The target was an SRPBCC family protein from Pseudolysinimonas.

Target sequence: MGMTTNAQITIAKPAAEVFRWLIEPEKLTAWAGGPGLMPADPAALHSGFETSGPIPALAGDAHMRIENWNPPLGFAVTMTYAGGDATTTYTLTESGGTTTLSSSSDSDWGKPDLSELEKQMAQQSPEIQAAMHHAIDLMNSQVGSGAYDATAQQGMQAALEQSLAKLKSLAEAA

Starting minibinder sequence: MTKKEAKKEYREVLDIVILFAKDIEKQGGPEGAVDDEAIEWYKNMFDAFDNPYAGKALIFQLLALILKKAKQ

All structures and binding outcomes described here were predicted by computation, not measured.

The K56I mutant was inferior by the score to the starting design, which remained the template. In helix 3 of the binder, K56 had hydrogen-bonded to the backbone of target M139 and lain against M139 and T151. Isoleucine, shorter and unable to form that bond, only grazed target V143 and T151, so lost reach probably contributed.

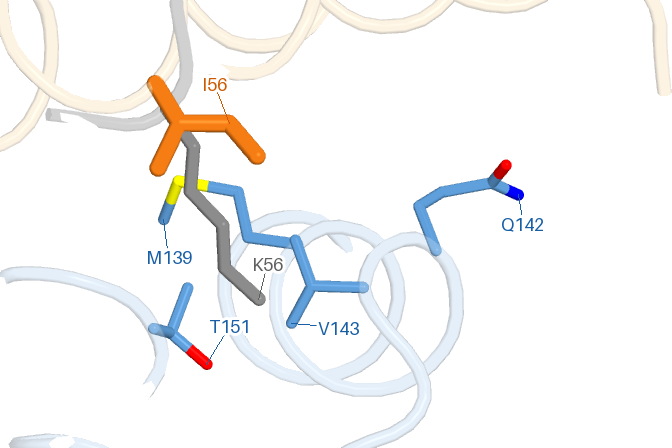
K56I near target M139, Q142, V143 and T151, with the old side chain gray, the new one orange and target residues blue. These views use one predicted model apiece and draw its polar contacts as dashes; the text counts only contacts that most of the models share.

The double replacement I24L/A57I also proved inferior by the score. In helix 1, leucine kept the contact with target Q120 and added Q124. In helix 3, isoleucine still met target G155 but traded M156 for A152, which binder F60 no longer touched. A branched side chain may have crowded a spot suited to alanine, although neither replacement was tested alone.

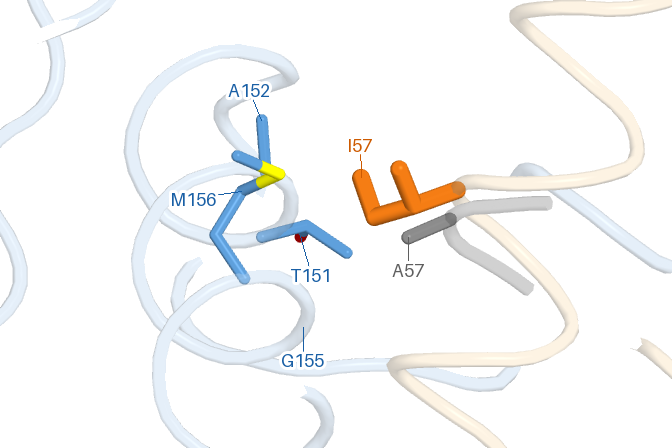
A57I beside target T151, A152, G155 and M156.

Y53D/K56Y was superior by the score and became the template. Both positions lay in helix 3, where aspartate 53 touched target T151 instead of Q154. Tyrosine 56 gave up the lysine's backbone hydrogen bond but spread across target M139, V143, Y148, T151 and A152. A broad ring plausibly covered this largely nonpolar patch better than lysine or isoleucine had, though the gain belonged to the pair.

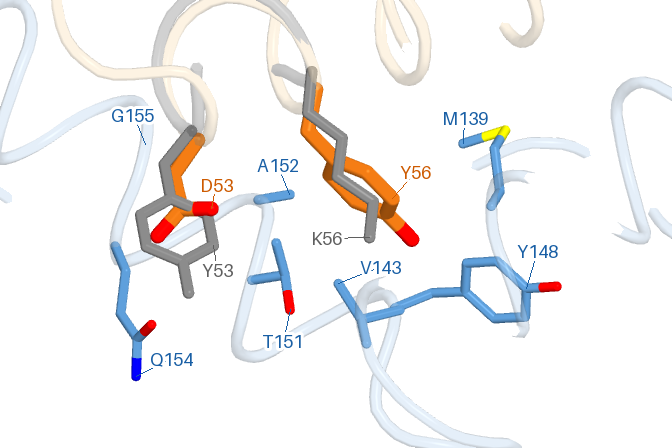
K56Y and Y53D with target M139, V143, Y148, T151, A152, Q154 and G155.

Against this new template, E12D/A64K was inferior by the score. In helix 1, E12 had hydrogen-bonded to target H134 and rested on L138, whereas aspartate, one carbon shorter, held no stable contact. In helix 3, lysine exchanged the alanine's packing on target K111 and P112 for hydrogen bonds to the backbones of G83 and D108. Either loss could have outweighed the new bonds.

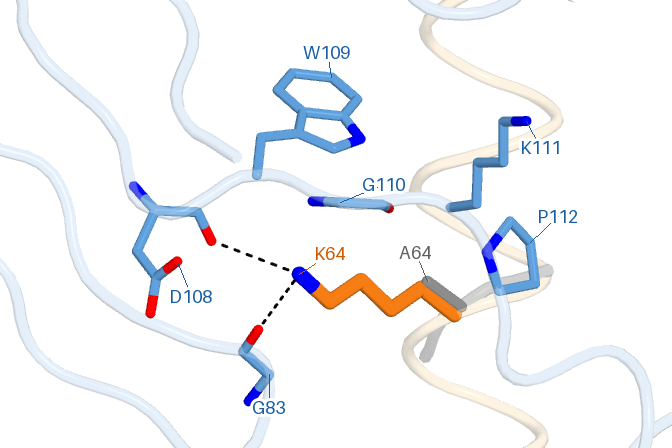
A64K near target G83, D108, W109, G110, K111 and P112.

F60W left the score essentially unchanged and was not kept. The larger ring, in helix 3, retained target P112 and Y148 while swapping K111 and A152 for L114 and M139. It appeared to redistribute the packing without improving it.

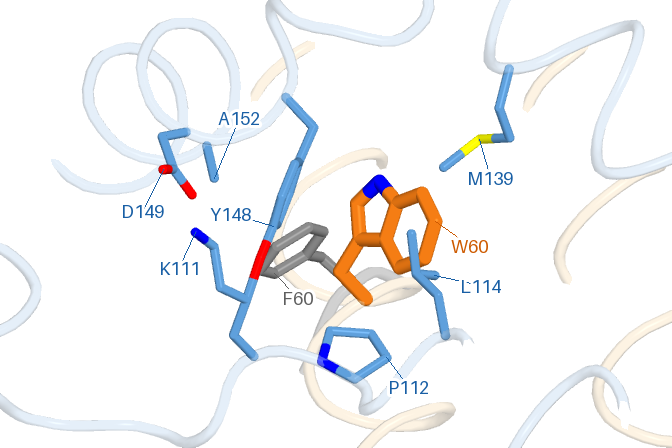
F60W among target K111, P112, L114, M139, Y148, D149 and A152.

With K68R, the mutant was on a par with the template, which stayed. Near the end of helix 3, lysine had only brushed target G83, while arginine lay along Y81, A82 and G83. The wider contact brought no evident gain in predicted binding.

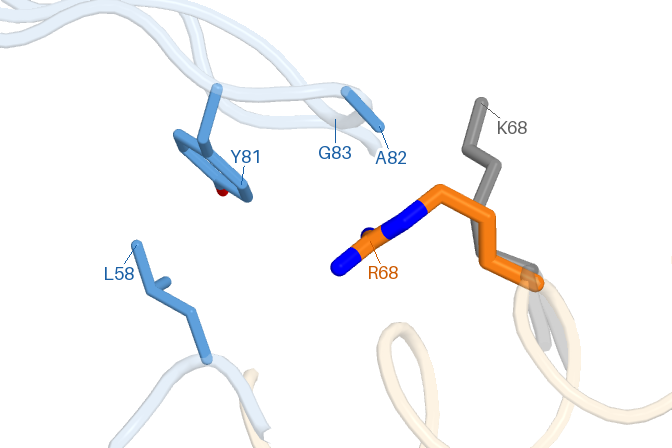
K68R with target L58, Y81, A82 and G83.

By the score, Q27E/Y42F was inferior. Position 27, in helix 1, made only faint contact before and after, though it now carried a negative charge. In helix 2, phenylalanine still packed against target A57 but lacked the hydroxyl through which Y42 had bonded to that residue's backbone. The missing bond was a plausible cause, but the pairing left this open.

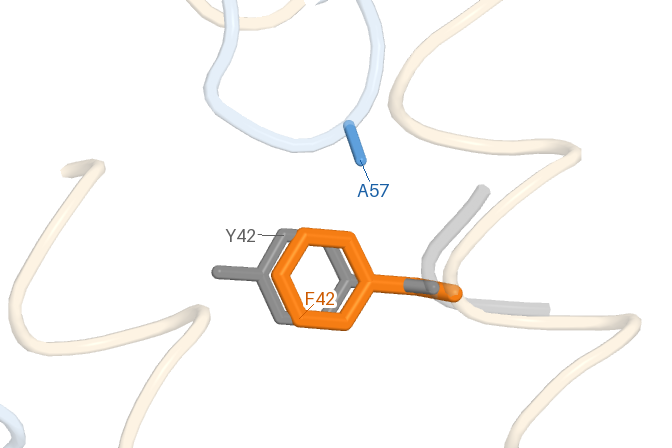
Y42F next to target A57.

A48R scored about level with the template and was set aside. This helix 2 position bonded to target Q162 through its own backbone, so that interaction survived. Arginine added a hydrogen bond to the backbone of target A30 but also brought its positive charge near target K166, and the two effects may have cancelled.

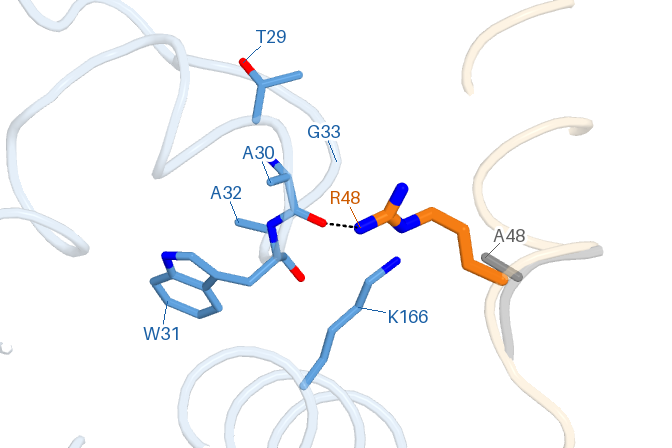
A48R near target T29, A30, W31, A32, G33 and K166.

The replacement V34I made no appreciable difference to the score. One extra carbon in this binder loop turned a glancing touch on target A59 into real packing, apparently too small a change to matter, and valine stayed.

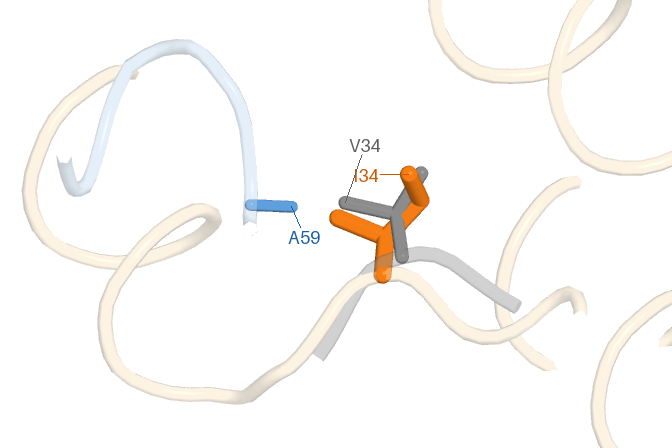
V34I beside target A59.

E37K was likewise comparable to the template and went no further. The helix 2 glutamate had leaned on target P56, which lysine scarcely reached. Tolerance of both a reversed charge and a looser contact suggested that little depended on this side chain.

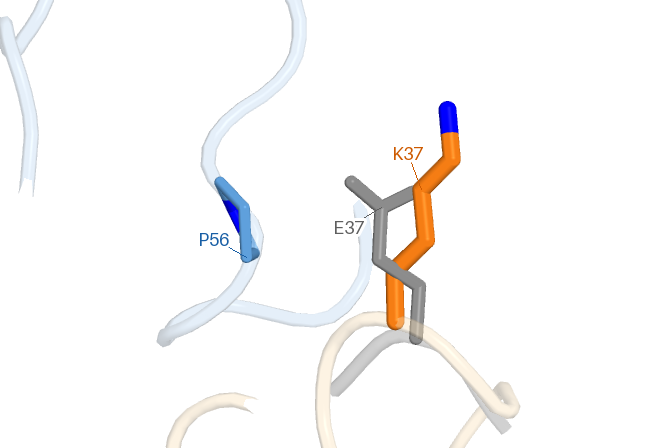
E37K beside target P56.

For F49Q/L65I the score again hardly moved, and neither replacement was adopted. In the loop after helix 2, glutamine kept only a trace of the phenylalanine's contact with target A159 and Q162. In helix 3, isoleucine met target L58 just as leucine had. The ring at 49 therefore seemed dispensable, at least in this combination.

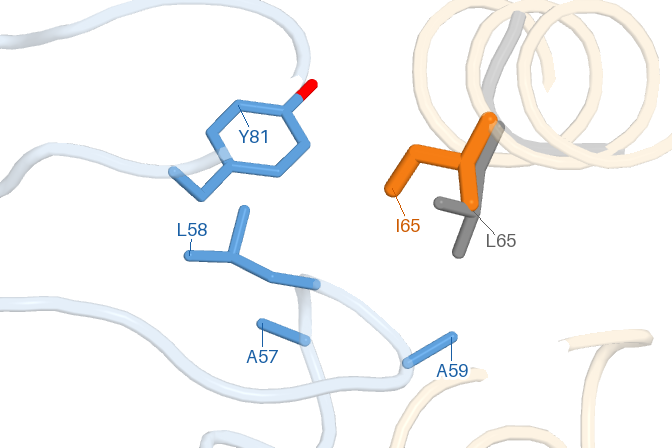
L65I with target A57, L58, A59 and Y81.

E9L/F20K was far inferior by the score. In helix 1 of the template, E9 had hydrogen-bonded to target Q142, and F20 had nestled among target L117, Q120, M121, Q124, I128 and M132. The mutant could not be placed reliably on the target, so its contacts were unknown. Burying a charge among nonpolar side chains is costly, which made F20K the likelier cause, though E9L could have contributed.

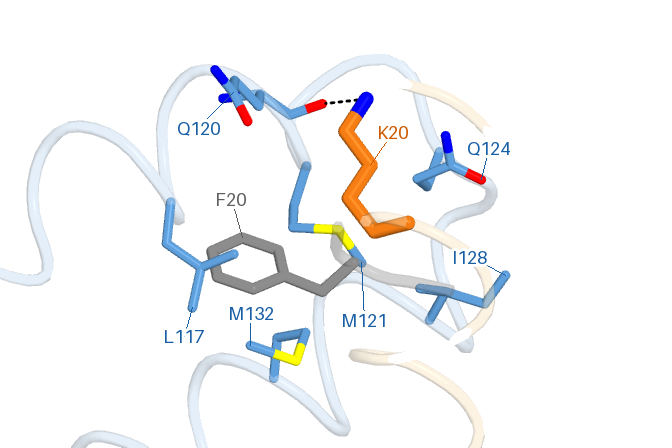
F20K with target L117, Q120, M121, Q124, I128 and M132.

The V17F mutant was superior by the score and took over as the template. In helix 1, valine had hardly reached target M132, whereas phenylalanine packed against M132, A135 and M139. Flexible methionine side chains fit well around aromatic rings, and the new ring probably filled space that valine had left empty. Because it was made alone, this replacement could be credited with the gain.

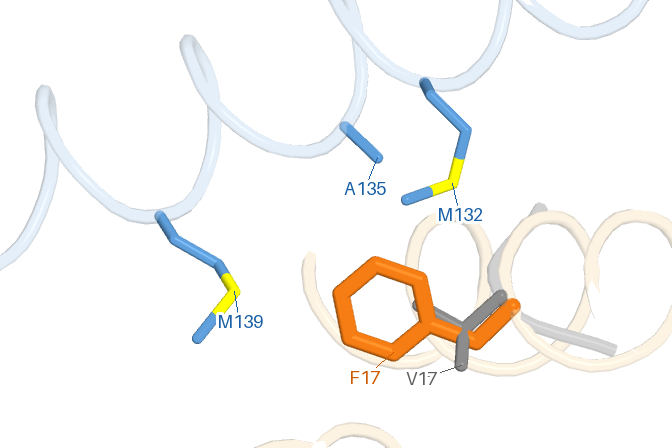
V17F against target M132, A135 and M139.

F60R was about equal in score to the updated template and was not carried forward. Arginine kept the contact with target P112, lost those with M1, K111, Y148 and A152, and formed a salt bridge with D149. Binder Y56 also gained a hydrogen bond to target D149. These polar interactions may have made up for the lost packing.

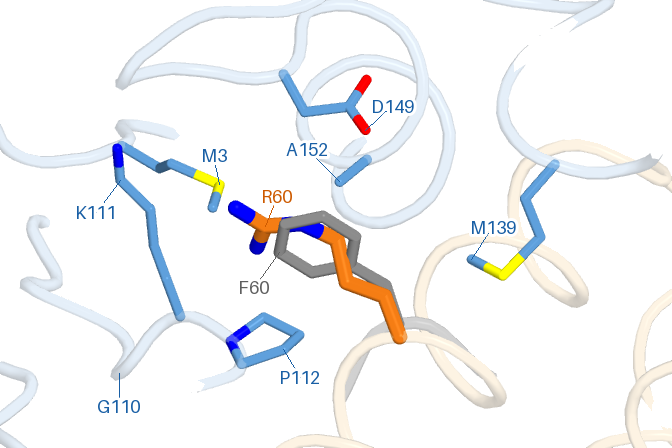
F60R near target M3, G110, K111, P112, M139, D149 and A152.

The score placed F20T/A64I as far inferior to the template. Of the phenylalanine's target partners, the small, polar threonine retained only M132, and nearby binder D23 and I24 lost their hydrogen bonds to target S125 and Q124. Isoleucine 64 touched target K111 and P112 as alanine had. An emptied pocket at position 20 was the most plausible explanation and fitted the result with lysine there, although both mutants carried a second replacement.

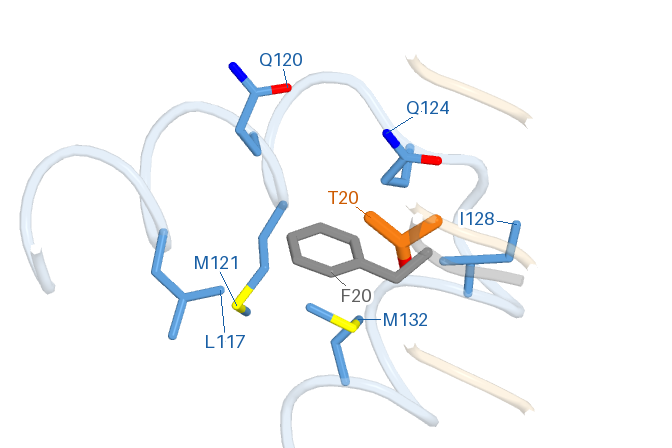
F20T with target L117, Q120, M121, Q124, I128 and M132.

Q27N/F49Y came out roughly even with the template, which was retained. Asparagine formed a hydrogen bond to target Q124, which glutamine had only skimmed, and tyrosine preserved the packing on target A159 and Q162. Neither the new bond nor the added hydroxyl appeared to count for much.

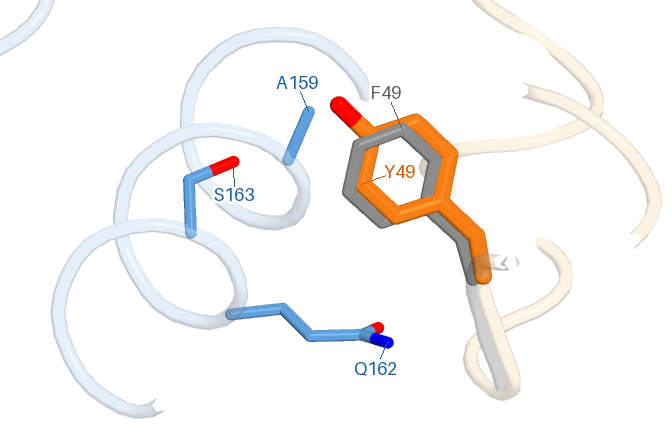
F49Y beside target A159, Q162 and S163.

The best design overall was the template carrying V17F/Y53D/K56Y. It was far superior to the starting design by the score, and its interface was predicted with confidence.

Final sequence: MTKKEAKKEYREVLDIFILFAKDIEKQGGPEGAVDDEAIEWYKNMFDAFDNPDAGYALIFQLLALILKKAKQ

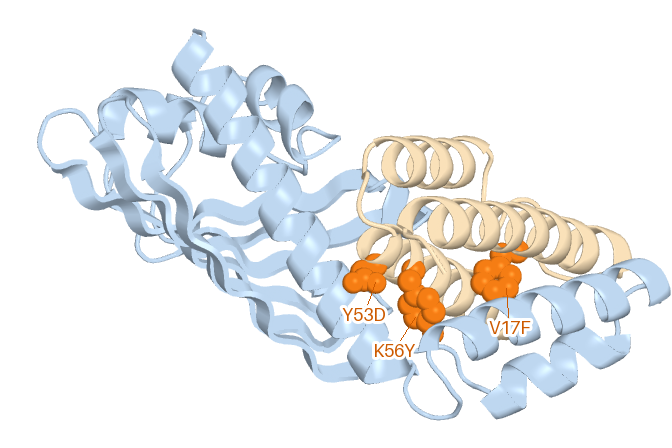
The final complex, with the target pale blue, the binder pale orange and the side chains that differ from the start as orange spheres.

For this target, the predictions favored aromatic side chains on the methionine-rich surface, supplied by binder helices 1 and 3. Binder F20 sat among target L117, M121, I128 and M132, F17 covered target M132, A135 and M139, and Y56, introduced together with D53, spanned target M139, V143, T151 and A152. Binder V13, I16, I59, L63 and L67 added nonpolar packing but were never varied.

The predictions also leaned toward keeping alanine at binder positions 57 and 64, a glutamate at 12 long enough to reach target H134, and a tyrosine at 42 to bond to the backbone of target A57, although all of this evidence came from paired replacements. Binder position 60 accepted either a large ring or an arginine reaching target D149, and the replacements tried at 34, 37, 48, 49, 65 and 68 changed little. The choices to avoid were isoleucine at binder position 56 and, above all, a charged or small polar side chain at 20, which featured in both of the large drops in predicted binding.